Stepwise mutation of a minibinder against a uL30-like domain protein

The target was the large ribosomal subunit protein uL30-like ferredoxin-like fold domain-containing protein from Euteleostomi.

Target sequence: MYRTEIRMARMPRKAGNFYVPAEPKLAFVIRIRGISGVSPEVRKVLQLLCLCQIFNGTFVKLNKASVNTLRTAESYITWGNPNLKSVKELIYKRGYGKINKQIALTDNALIVPSLGKYGIICMEDLIHEIYTIGKCFKEANNFLWPFKLSIFTKR

Starting binder sequence: DDSDEIVSLVHNIFVEMVIRFVDLSDYSDPEKAEKLIREFAKKAYNFIEALRSGDDAGAKRALKELIEVLRQALDLMEDALKRREQRQ

Predicted starting complex, target first:
Amino acid sequence: MYRTEIRMARMPRKAGNFYVPAEPKLAFVIRIRGISGVSPEVRKVLQLLCLCQIFNGTFVKLNKASVNTLRTAESYITWGNPNLKSVKELIYKRGYGKINKQIALTDNALIVPSLGKYGIICMEDLIHEIYTIGKCFKEANNFLWPFKLSIFTKR
Amino acid sequence: DDSDEIVSLVHNIFVEMVIRFVDLSDYSDPEKAEKLIREFAKKAYNFIEALRSGDDAGAKRALKELIEVLRQALDLMEDALKRREQRQ
Repeated sequence: MYRTEIRMARMPRKAGNFYVPAEPKLAFVIRIRGISGVSPEVRKVLQLLCLCQIFNGTFVKLNKASVNTLRTAESYITWGNPNLKSVKELIYKRGYGKINKQIALTDNALIVPSLGKYGIICMEDLIHEIYTIGKCFKEANNFLWPFKLSIFTKR
Repeated sequence: DDSDEIVSLVHNIFVEMVIRFVDLSDYSDPEKAEKLIREFAKKAYNFIEALRSGDDAGAKRALKELIEVLRQALDLMEDALKRREQRQ
């Protein structure tokens, strides 16, 4: 009974060509390999994604261009579609904002000056905008500092 | 394109595992825990590459190794959960 149609994507597809979702999907991208011998192309992708250290993570809006970018650095990263629980926990427990410097998002008042003009005034608004890929996803995601997922780097 | 779906599934599982693994911060040996995450990443990559190259025998071997590393990671996560509960 539970084996029904989990693999079904509503997307039209061509054999062996591009598989692009009909609507944008959220990905969480994690850097999993270090620096040694990194080609200039891969280095540029990692810098564009702001993945400067191993086990740094960031949200990415998936489209044709971003998928191609991720494939360039494929051996150095992993990405997937995070569920809502994961997005909430990342932002609540490890969320830092770009507020002149890296500042932990411990208070909704920290969000309002930077994102209030986009209608994002609390942590829940921020989580919703990221998870649903809202109109202001780019601004919300750019406000977030790259996540540090290393067990050792947690304060 | 069935292999693309399998690769996507492995990516999703790996990402969720890393998020959950890091979220449990009560490890008795954090260095070992981080080392296992790195081993998980290596085994997952090997499995994906074997699938993409059509090396079925290699894919089966890589999957067994991935499952073994996953078992070890889950054991550490179980221990961390026990330590968290004891602090309450």

All structures and binding outcomes below came from prediction, not from measurement.

Step 1. E31K and E34R reversed two charges in the binder's second helix. Both glutamates had rested against target F152, and E34 had hydrogen-bonded to target S150. The predicted effect was that binding became neither stronger nor weaker, and the starting design remained the running best. Both new residues still met F152, while R34 kept the S150 bond and reached target F55. This patch appeared largely indifferent to charge.

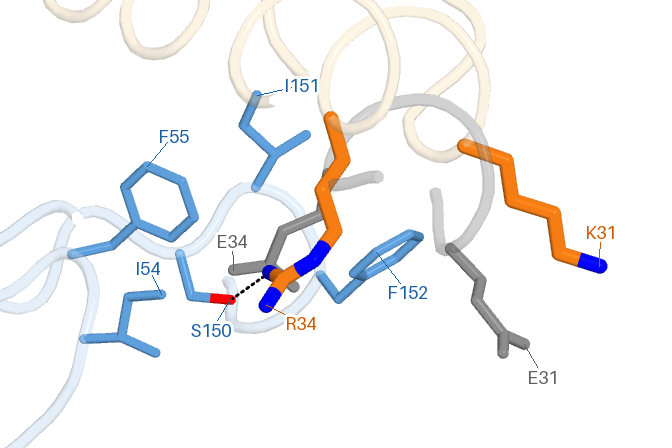
E34R and E31K near target F55, S150 and F152, with old side chains gray, new ones orange and target residues blue. In every panel, a dashed line is a polar contact in that particular model; the text goes by what most predictions agree on, which may be fewer bonds.

Step 2. N12D and V15T altered the first helix. N12 had hydrogen-bonded to the backbone of target N81, and V15 had lain against target strand residues F28, I30, T78, W79 and G80. In the prediction, the variant performed like the running best, and it was not kept. D12 lost its bond. T15 retained F28 and G80 and hydrogen-bonded to the G80 backbone, which may have offset the losses.

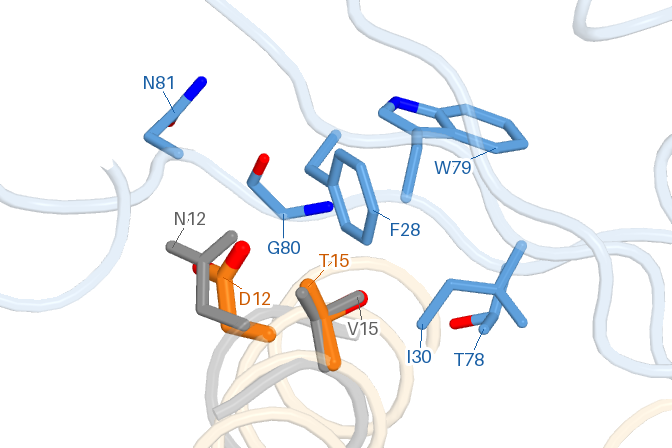
V15T and N12D beside target F28, I30 and T78 to N81.

Step 3. E31M and E34L placed nonpolar side chains where the glutamates had met target F152 and S150. They produced essentially unaltered predicted binding and were set aside. M31 only brushed F152, while L34 lay against target F55 and F152 without the S150 bond. That bond seemed dispensable, and added hydrophobicity brought no evident benefit.

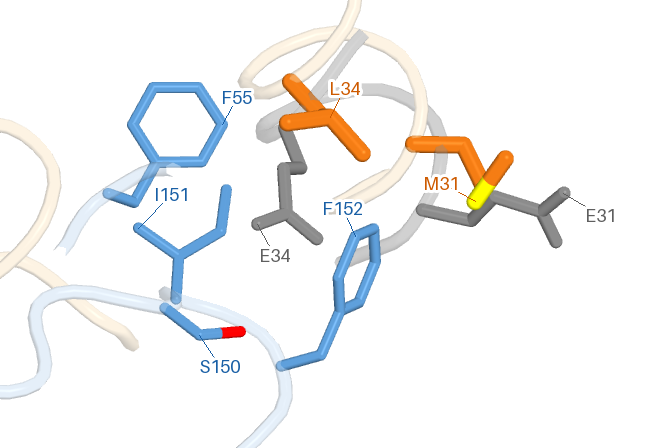
E34L and E31M near target F55, S150 and F152.

Step 4. N12T shortened the binder residue bonded to the target N81 backbone, and I37W enlarged a second-helix residue touching target F55. The pair decreased predicted affinity and was discarded. T12 preserved the bond and binder V22 gained target I151, but W37 hardly reached F55. A poor fit of the bulky indole was a plausible cause, although it was not tested alone.

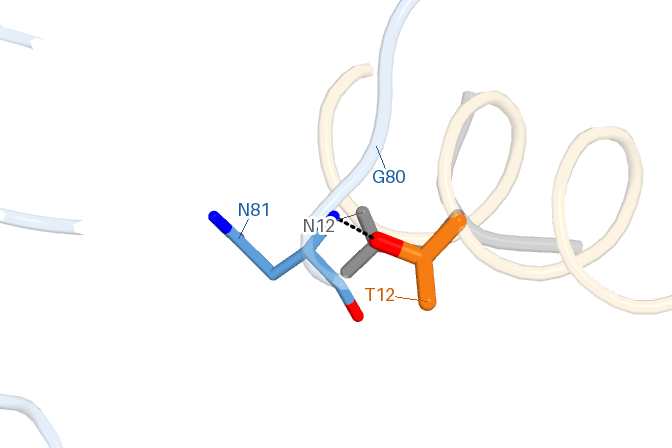
N12T beside target G80 and N81.

Step 5. I19W and R38W introduced a tryptophan into each of the first two helices. I19 had contacted target helix residues S86 and L90, and R38 had leaned on target F55. The mutations left the binder's predicted hold looser than that of the running best and were dropped. No reliable bound arrangement emerged, so new contacts could not be assigned. Either large ring might have crowded the interface.

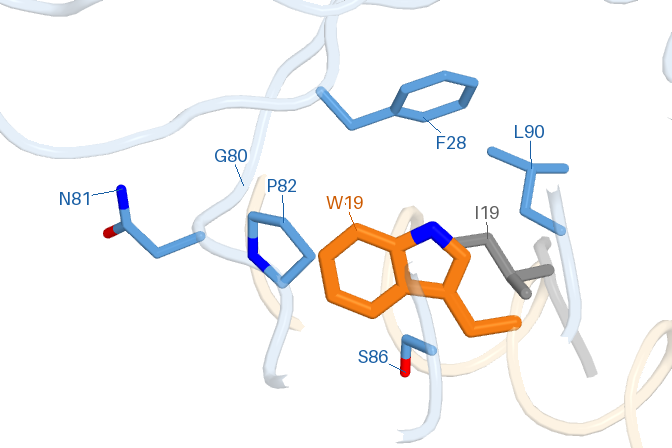
I19W among target F28, P82, S86 and L90.

Step 6. E16Q neutralized a first-helix residue that had hydrogen-bonded to target S86 and the N83 backbone, and E31D shortened a residue touching target F152. The variant's predicted affinity increased, and it became the running best. Q16 kept only the S86 bond, D31 still met F152, and binder P30 gained target I151. Removing a negative charge near the helix bearing target E89 may have helped, but the contacts did not clearly explain the gain.

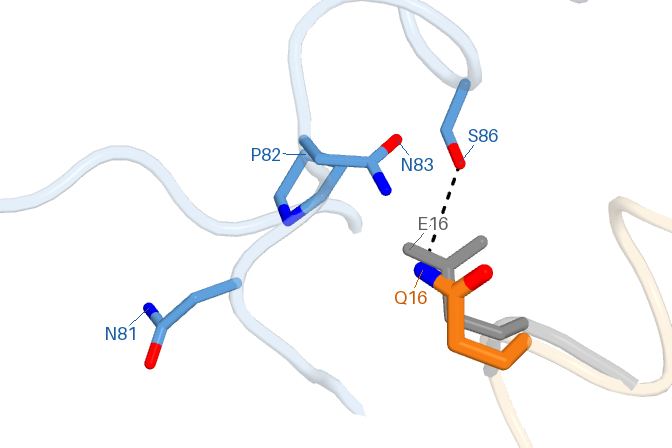
E16Q beside target N81, N83 and S86.

Step 7. H11S and I19R both changed the first helix. H11 had hydrogen-bonded to target T78 and nestled against T78 and W79, while I19 had touched target S86 and L90. The predicted effect was much weaker binding, and neither mutation was kept. The binder could no longer be placed with confidence. Serine probably offered the strand too little surface, and arginine put a charge beside nonpolar L90; either could have been responsible.

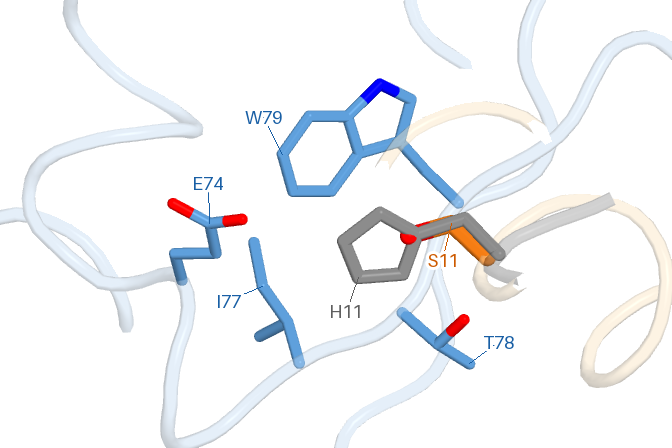
H11S near target E74, T78 and W79, with the variant laid onto the earlier design's pose.

Step 8. V7Q replaced a first-helix residue that had grazed target E74, and Y45N replaced a second-helix ring lying against target S75. The variant fell far short of the running best in the prediction and was rejected. Q7 found no lasting partner, and N45 only skimmed target I32, S75 and I77. Binder Y27 gained target I151, but H11 lost a backbone bond to target T78, V15 lost T78, and I19 lost target S86. These scattered losses suggested that the first helix had shifted.

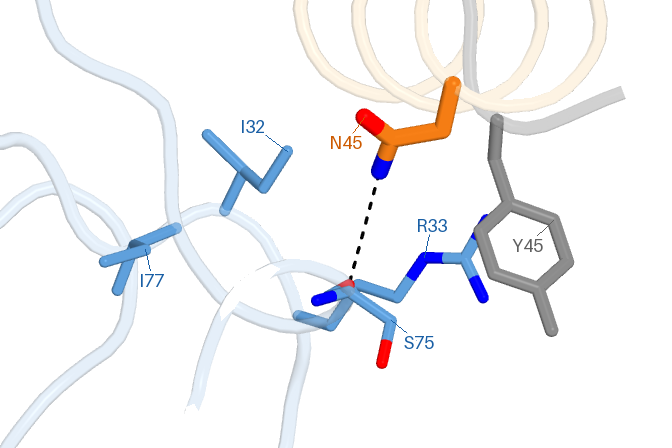
Y45N near target I32, S75 and I77.

Step 9. I19F put an aromatic ring at the binder's contact with target S86 and L90, and D23T removed a negative charge next to target E89. They produced weaker predicted binding and were not retained. F19 added target F28 and P82, and T23 touched E89 and made a backbone hydrogen bond with target K93. Binder V15, Q16 and V18 lost their respective contacts with target F28, S86 and L149. The ring may have been too bulky, although these contacts did not establish the cause.

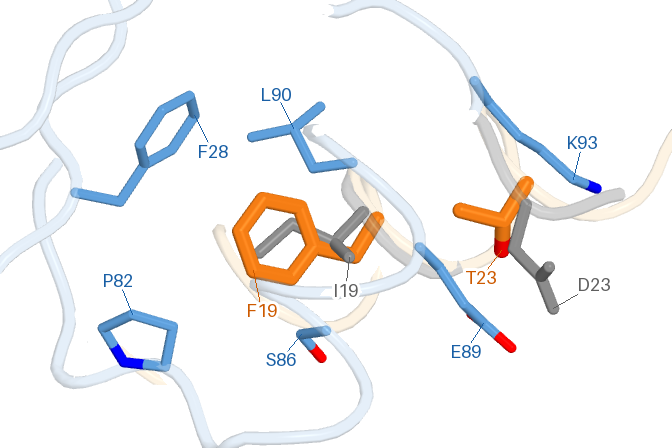
I19F and D23T near target F28, S86, E89, L90 and K93.

Step 10. N12L replaced the binder residue bonded to the target N81 backbone, and V18Y enlarged a first-helix residue touching target I30 and L149. Together they lowered predicted affinity and were discarded. L12 lost the bond. Y18 kept its partners, added target F55 and hydrogen-bonded to the L149 backbone, while binder Q16, V22 and D23 also gained contacts. The richer interface did not explain the decline; strain from fitting the tyrosine was one possibility.

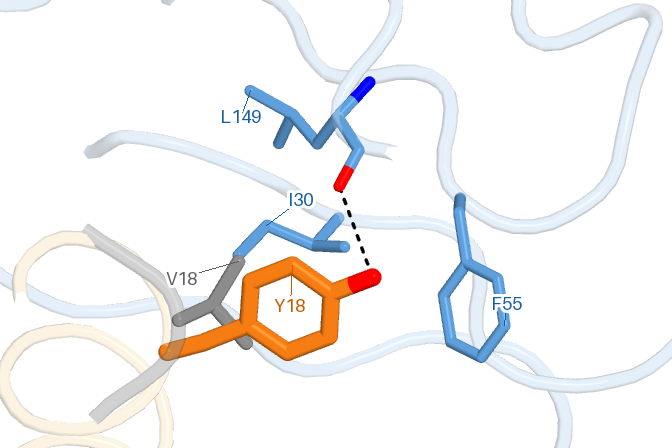
V18Y among target I30, F55 and L149.

Step 11. S25Y enlarged a binder loop residue that had brushed target K93 and R94, and Y45S removed the ring beside target S75. The modelled hold on the target became looser, so the running best stood. Y25 reached target I151, F152 and K154, but S45 made no persistent contact. Binder H11 again lost its backbone bond to target T78, and E34 lost F152. Serine, like asparagine, may have been too short at position 45.

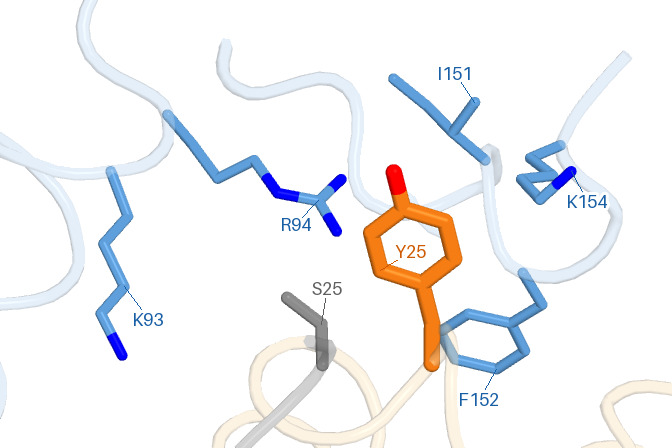
S25Y near target R94, I151, F152 and K154.

Step 12. V18A trimmed the binder's contact with target I30 and L149, and P30Q replaced the second-helix proline touching target I151. The variant's predicted affinity decreased, and it was dropped. Q30 still met I151, whereas A18 lost L149 and scarcely reached I30. Alanine probably underfilled this hydrophobic site, though losing the proline's rigidity could also have mattered.

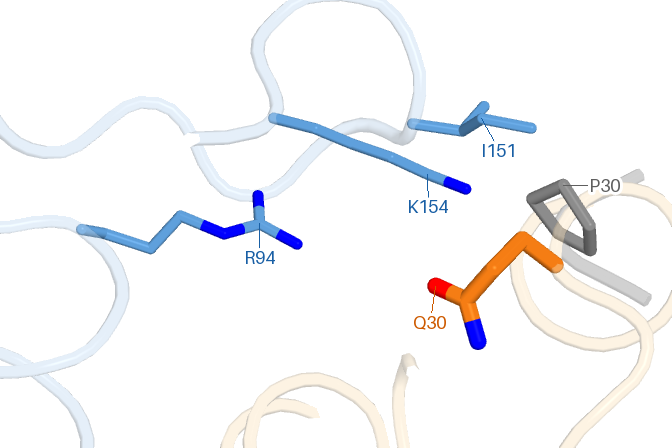
P30Q near target R94, I151 and K154.

Step 13. N12D again replaced the binder residue bonded to the target N81 backbone, this time with I37L at the contact with target F55. The expected effect was weaker binding, and the pair was not kept. L37 still touched F55, while D12 lost the bond, as its carboxylate could not donate one. Because N12D had been tolerated in step 2, the cost may have come from leucine's different shape or from the absence of a compensating T15.

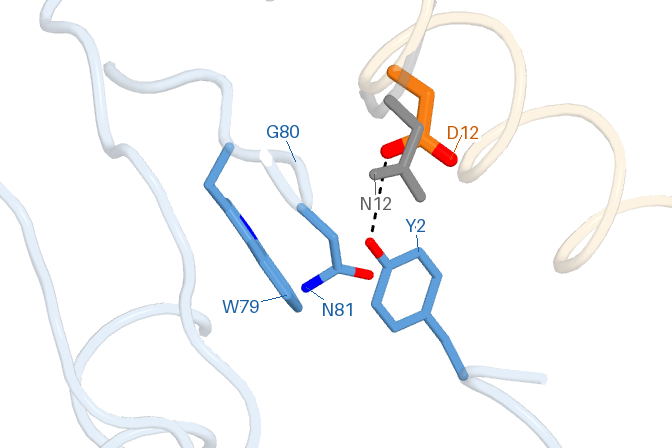
N12D beside target W79, G80 and N81.

Step 14. D4R reversed a first-helix charge that had formed a salt bridge with target R71, and H11N replaced the histidine against target T78 and W79. The variant was predicted to underperform the running best and was rejected. R4 had no stable partner, N11 kept only a hydrogen bond to T78, and binder P30 lost target I151. Losing both the charge pair and the ring's packing probably loosened this end of the helix.

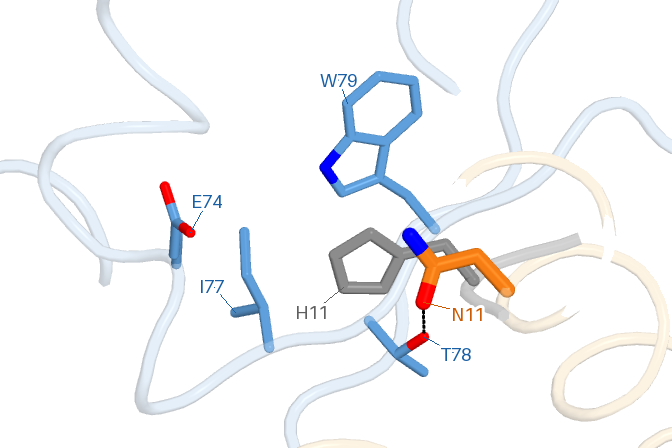
H11N near target E74, T78 and W79.

Step 15. I19L reshaped the binder's contact with target S86 and L90, and D23E lengthened the acidic residue beside target E89. They produced tighter predicted binding and joined E16Q and E31D in the running best. L19 met target F28 and L90, and E23, still near E89, formed a salt bridge with target K85. The longer reach and leucine's modest bulk may both have helped. Binder V15, Q16 and V18 lost the same contacts as in step 9, so those losses alone were unlikely to explain that earlier decline.

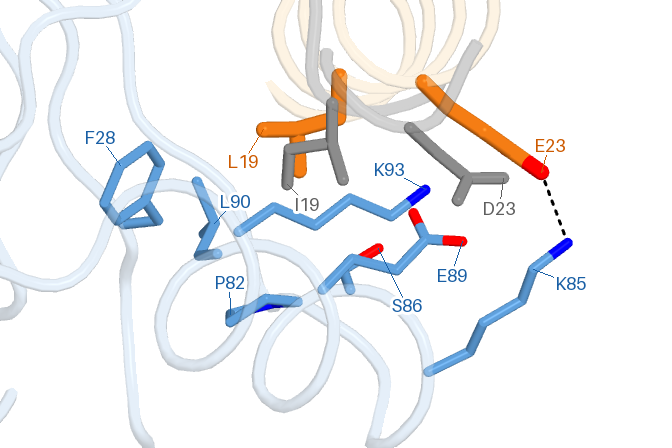
I19L and D23E near target F28, K85, E89 and L90.

Step 16. A44R lengthened a second-helix residue that had made no consistent target contact, and Y45Q replaced the neighboring ring against target S75. The pair increased predicted affinity and was carried forward. R44 hydrogen-bonded to the backbone of target E74 and I77, and Q45 preserved the S75 contact, although binder L19 lost target L90. Arginine's ability to reach backbone carbonyls offered a likely explanation, but neither mutation was assessed alone.

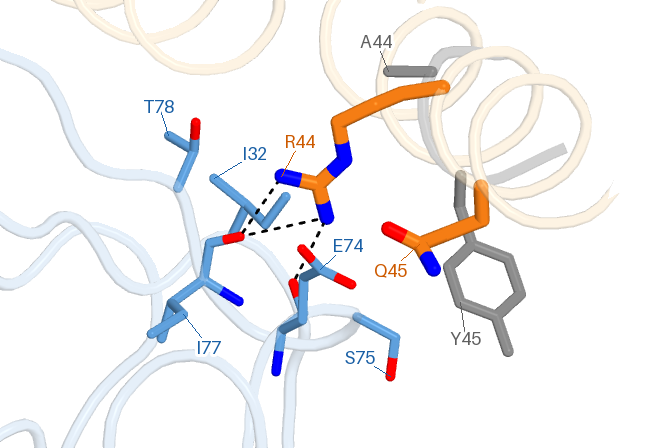
A44R and Y45Q near target E74, S75 and I77.

The best design overall carried E16Q, I19L, D23E, E31D, A44R and Y45Q. Its predicted binding was far better than that of the start, and its interface was modelled with confidence.

Final binder sequence: DDSDEIVSLVHNIFVQMVLRFVELSDYSDPDKAEKLIREFAKKRQNFIEALRSGDDAGAKRALKELIEVLRQALDLMEDALKRREQRQ

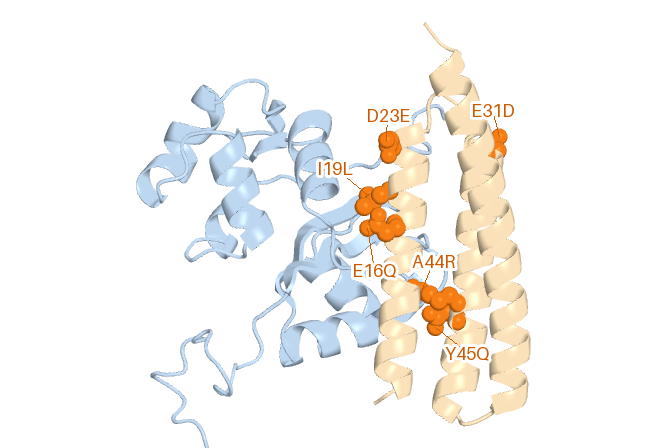
The final complex, with the target pale blue, the binder pale orange and side chains that differ from the start as orange spheres.

The predictions favored a first helix laid across the target's strands and adjoining loops. Binder F14, V15, V18 and L19 covered target F28, I30, I32 and T78 to G80, while F21 and V22 met target I151 and L149. In the second helix, binder A33 touched I151, and E34 and I37 touched target F55. Medium-sized aliphatic side chains were preferred at binder positions 18, 19 and 37.

Around this core, the predictions favored histidine at binder position 11 for target T78 and W79, a hydrogen-bond donor at 12 for the N81 backbone, and arginine at 44 for the E74 and I77 backbone. Position 45 appeared to need enough length to reach target S75. Binder D4 and R52 supplied opposite charges to target R71 and E74, respectively, whereas binder positions 31 and 34 tolerated varied chemistry.

With the caveat that mutations were always paired, the predictions argued against aromatic rings at binder positions 18, 19, 37 and 38, a positive charge at 4 or 19, and smaller side chains at 11 or 18. Added contacts alone did not ensure better predicted binding.